Interviewer: A phenylalanine on one helix marks this site on a response regulator receiver protein from Desulfuromonadia. The binder is a nanobody, and both chains are numbered sequentially.

The target is: MMEMSISTPRSEGTTFAIYLPSVGEKSIAQSTYKETMVTGKQKNGYILVMDDEAFIRDLSIEMLGFLGYRVKTCIDGKEAVDLYKAAKVEGNPFSSVIMDLTIPGGMGGKEAAQLILAFDPAARLIVSSGYSADPAMDDYESHGFCAAVVKPYKVEELAKVL

The starting nanobody is: QVQLVESGGGSVQAGGSLRLSCVASGDIDSVDYMGWFRQAPGKEREGVAALMTDSDFTYYADSVKGRFTVSLDNAKNTVYLQMNSLKPEDTALYYCAAIRSRGSGGSPHKMKYYWGQGTQVTVSA

How do they meet?

Designer: That phenylalanine, the target's F55, lies against the binder's Y33, A50, I99 and M111. Nearby, the binder's D54 pairs with the target's K154, and its K110 with the target's D52 and D100. All structures and binding effects here are computational estimates that experiments would have to confirm. Each mutant is compared with the reference, the best design so far.

Interviewer: What does Y to N at position 59 do?

Designer: Predicted affinity decreases. This CDR2 tyrosine rests against the target's D58 and E62, and asparagine probably cannot cover the same stretch of helix. The mutant has no reliable modelled pose, so that explanation is tentative.

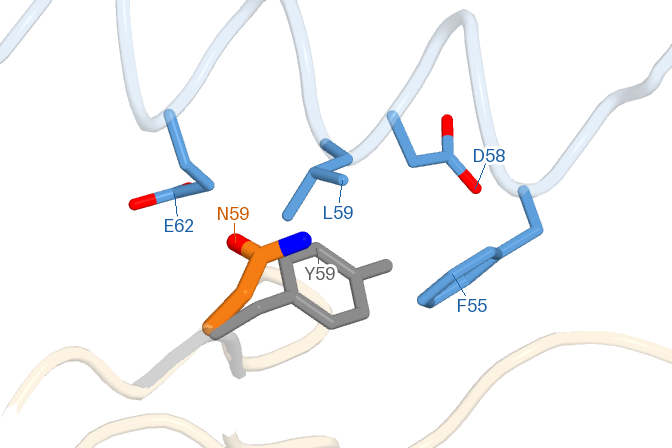
Y to N at position 59 near the target's F55, D58, L59 and E62, with the old side chain gray, the new one orange and target residues blue. Throughout, dashed lines are the polar contacts of just the one model drawn; only those that persist from model to model count as bonds in the text.

Interviewer: And Y to W at position 33, in CDR1?

Designer: Predicted affinity is much higher, and this mutant becomes the reference. Tyrosine touches the target's F55, L59 and P152. Tryptophan keeps the latter two, trades F55 for M63 and hydrogen-bonds to the backbone of Y153. Its broad ring and NH group seem to suit a greasy patch edged by exposed backbone. As the nanobody resettles, a couple of contacts disappear elsewhere, but its D32 gains a salt bridge with the target's K154.

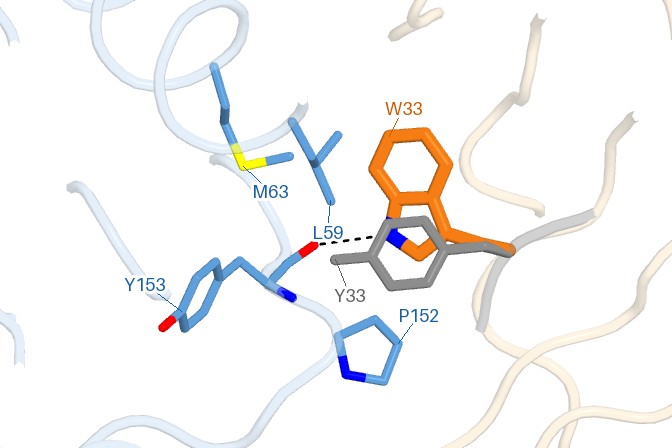
Y to W at position 33, beside the target's L59, M63, P152 and Y153.

Interviewer: What about G to S at position 106?

Designer: The edit is predicted to be harmless, with no gain either. The binder moves somewhat, but neither residue at this CDR3 position makes lasting contact with the target. Glycine stays.

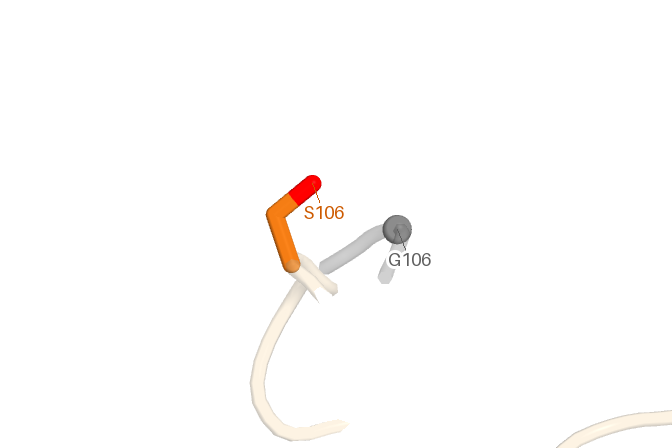
G to S at position 106, with no target residue close enough to draw.

Interviewer: Take V to W at position 31 together with M to R at position 111.

Designer: That mutant comes out far behind in the prediction, without a dependable pose. V31 in CDR1 has no stable contact, while M111 in CDR3 nestles against the target's I56, K151 and P152. Arginine may bring an unwelcome charge near that lysine, or tryptophan may disturb CDR1. The two effects cannot be separated.

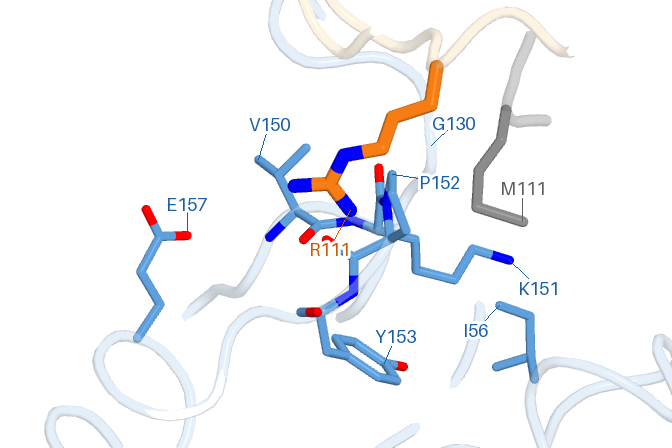
M to R at position 111, near the target's I56, K151 and P152.

Interviewer: How does S to V at position 55 fare?

Designer: It is predicted to be very harmful. The binder's S55 has no persistent target contact and the mutant cannot be placed with confidence, so contacts don't explain the loss. Perhaps branched valine fits the CDR2 turn poorly.

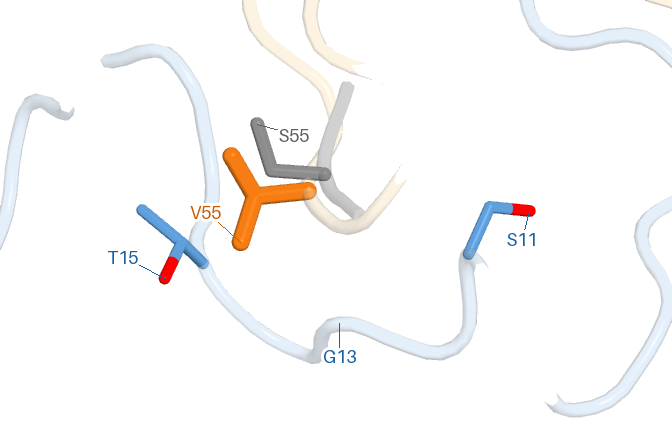
S to V at position 55, with the target's S11, G13 and T15.

Interviewer: And D to Q at position 29?

Designer: Predicted affinity is essentially unchanged. The pose adjusts, but neither side chain at this CDR1 position holds on to the target, so the charge seems to matter little. The reference stands.

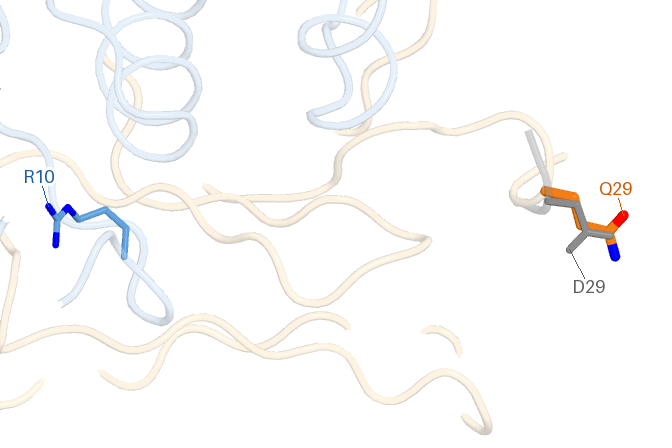
D to Q at position 29, near the target's R10.

Interviewer: What happens with T to D at position 58?

Designer: It comes out level in the prediction and is not kept. Threonine at this CDR2 position has no regular partner, whereas aspartate forms a salt bridge with the target's R10. An exposed ion pair may earn little more than it costs to pull both charges away from water.

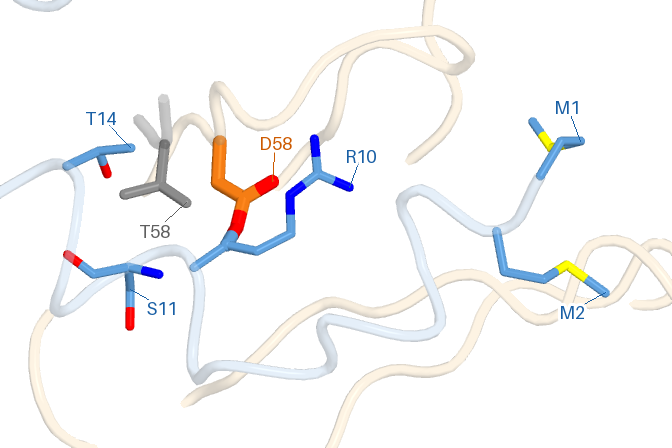
T to D at position 58, near the target's R10, S11 and T14.

Interviewer: Consider F to V at position 57 with K to Y at position 110.

Designer: Predicted affinity drops sharply, and no trustworthy pose emerges. In the reference, F57 in CDR2 lies against the target's M63, F66 and V155, while K110 in CDR3 forms salt bridges with its D52 and D100. Valine offers less hydrophobic surface and tyrosine has no positive charge, so either edit, or both, could be responsible.

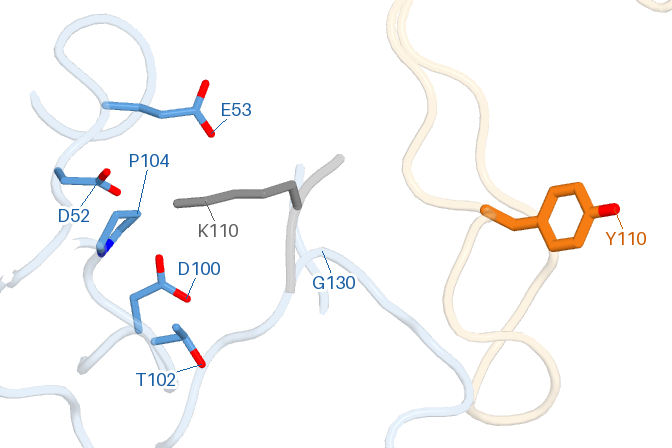
K to Y at position 110, among the target's D52, E53, D100 and P104.

Interviewer: What about M to E at position 52?

Designer: This edit is predicted to be helpful and joins W33 in the reference. Both side chains at this CDR2 position lie along the target's K154, but glutamate also hydrogen-bonds to the backbone of its V155. A carboxylate is a good acceptor for a backbone NH, which plausibly outweighs the contact lost between the binder's A50 and the target's F55 as the pose changes.

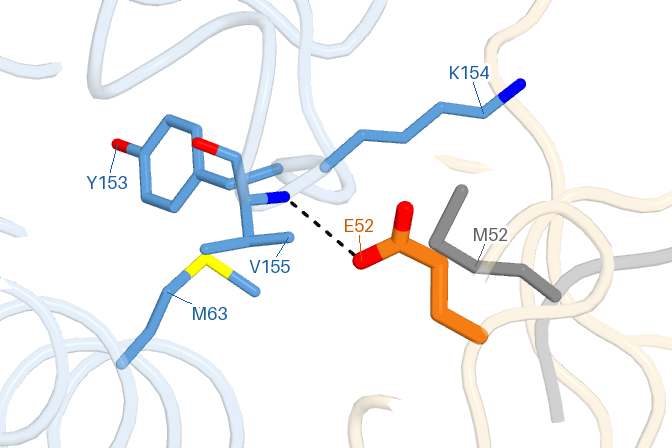
M to E at position 52, beside the target's K154 and V155.

Interviewer: On that reference, what does G to S at position 106 do?

Designer: Predicted affinity again holds steady, and glycine stays. Serine still finds no partner. Elsewhere, the binder's P108 gains contact with the target's Y131, while its H109 leaves the target's L101 and its D62 loses a salt bridge with the target's K34.

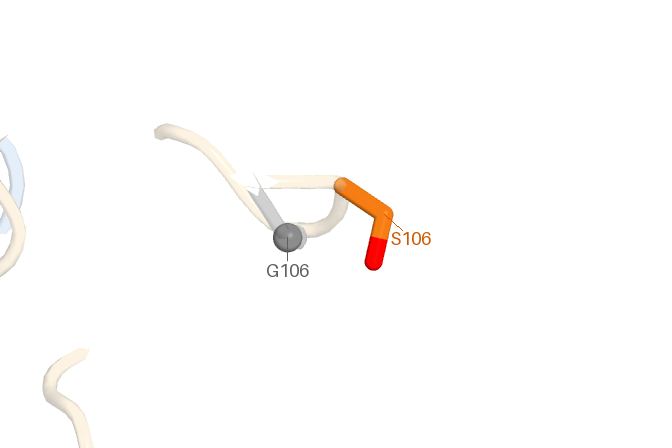
G to S at position 106, with no target residue within drawing range.

Interviewer: And R to Q at position 102?

Designer: It is predicted to be harmless, though no improvement, so arginine remains. This CDR3 residue hydrogen-bonds to the target's G130 and S132 through its own backbone, and glutamine keeps those bonds, which may explain the tolerance. Its contact with the target's Y131 goes, as does the salt bridge from the binder's K110 to the target's D52, while the binder's P108 picks up Y131.

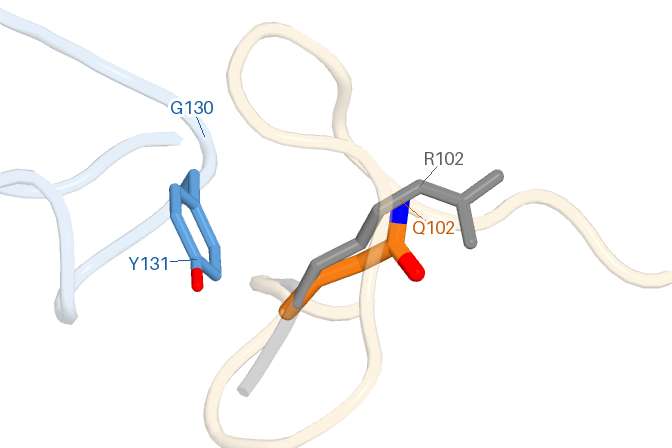
R to Q at position 102, beside the target's G130 and Y131.

Interviewer: How about G to R at position 103 plus M to P at position 111?

Designer: The mutant comes out ahead in the prediction, and both edits enter the reference. Like the glycine, R103 only grazes the target's Y131 and S132. P111 keeps methionine's contacts with the target's K151 and P152 but gives up I56. The binder's K110 now touches the target's E53, while a few other contacts lapse. None of this clearly explains the gain. Proline might steady CDR3, but neither edit can be credited alone.

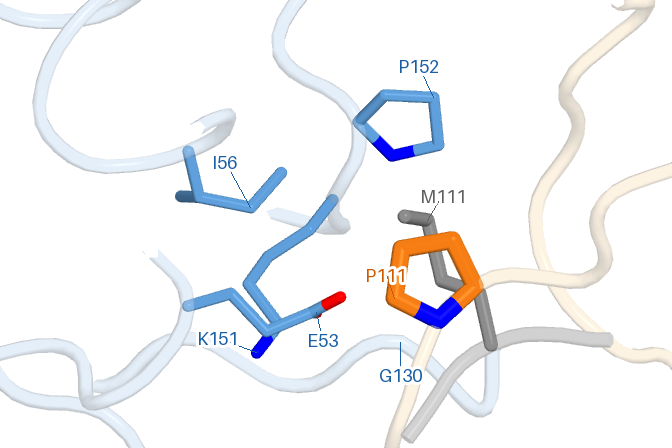
M to P at position 111, near the target's I56, K151 and P152.

Interviewer: What does G to P at position 106 do?

Designer: Predicted affinity barely moves, so the edit is left out. Glycine now brushes the target's Y131, while proline makes no consistent contact. Changes elsewhere may cancel: for instance, the binder's H109 loses a hydrogen bond to the target's D134 but gains contact with its P104.

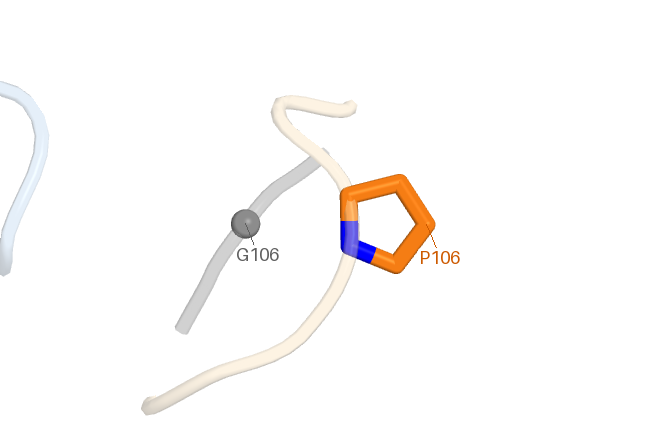
G to P at position 106, with no target residue near enough to show.

Interviewer: Take E to F at position 52 along with P to V at position 111.

Designer: Predicted affinity is far lower. Phenylalanine still touches the target's K154 but cannot make glutamate's hydrogen bond to V155, and the binder's D54 loses its salt bridge with K154. Valine reaches the target's I56 as well as K151 and P152, yet lacks proline's rigidity. The lost polar bonds are a plausible cause, though either edit could contribute.

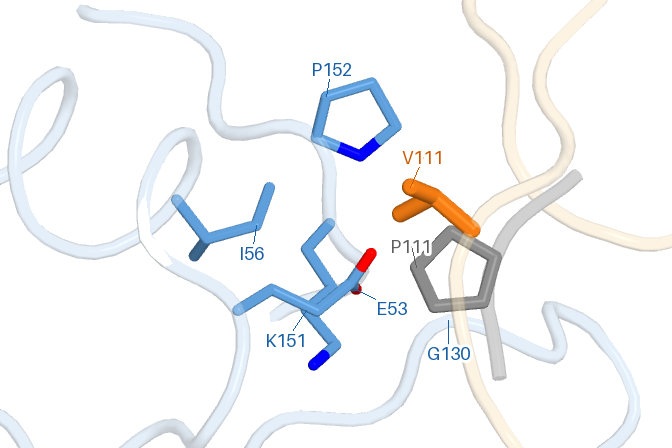
P to V at position 111, near the target's I56, K151 and P152.

Interviewer: And F to W at position 57?

Designer: It is predicted to be harmful, so phenylalanine stays. Tryptophan keeps the contacts with the target's E62, M63 and F66 and adds V155. Those contacts don't account for the loss, although the bulkier ring may sit less comfortably against the helix.

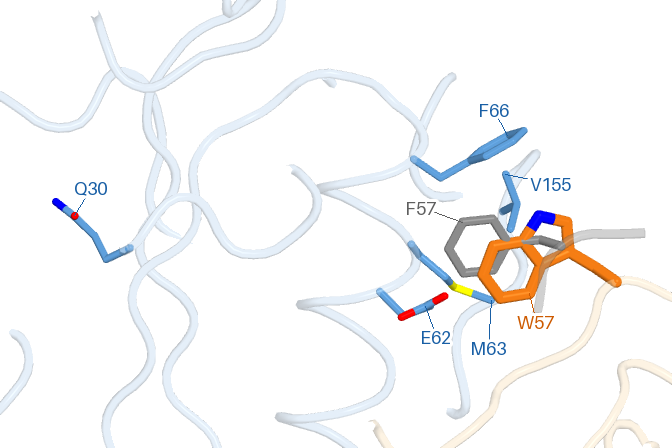
F to W at position 57, beside the target's E62, M63, F66 and V155.

Interviewer: Which design is best overall?

Designer: The reference carrying W33, E52, R103 and P111. Its predicted affinity is much higher than the starting nanobody's, and its interface is modelled with confidence.

Its sequence is: QVQLVESGGGSVQAGGSLRLSCVASGDIDSVDWMGWFRQAPGKEREGVAALETDSDFTYYADSVKGRFTVSLDNAKNTVYLQMNSLKPEDTALYYCAAIRSRRSGGSPHKPKYYWGQGTQVTVSA

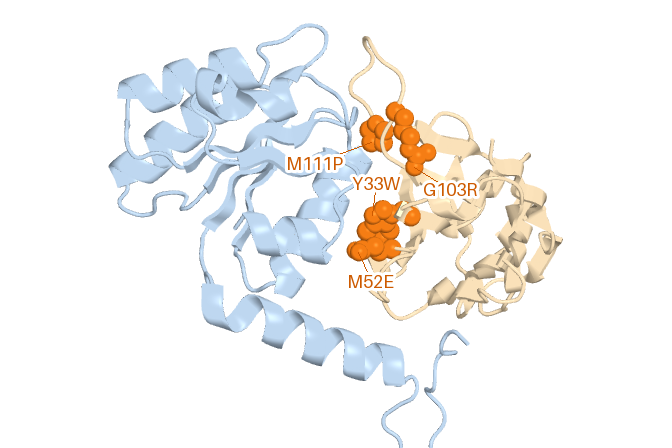
The whole final complex, target pale blue and binder pale orange, with side chains that differ from the start as orange spheres.

Interviewer: So what does this target want from a binder?

Designer: The predictions favor aromatic cover for the helix bearing the target's F55, L59, M63 and F66. That means tryptophan at binder position 33, where it also bonds to the target's backbone, phenylalanine at 57 and tyrosine at 59. They also favor acidic side chains around the target's K154, with the binder's D32 and D54 forming salt bridges and its E52 reaching the backbone of V155.

In CDR3, the favored design has backbone hydrogen bonds from position 102 to the target's G130 and S132, lysine at 110 beside the target's acidic residues, and proline at 111 against its K151 and P152. That proline is supported only in combination with the binder's R103.

The edits tried at binder positions 29, 58, 102 and 106 make little predicted difference. The predictions argue against asparagine at 59, valine at 55 and tryptophan at 57, and against the pairs W31 with R111, V57 with Y110, and F52 with V111. An extra contact alone is no reason to expect tighter binding.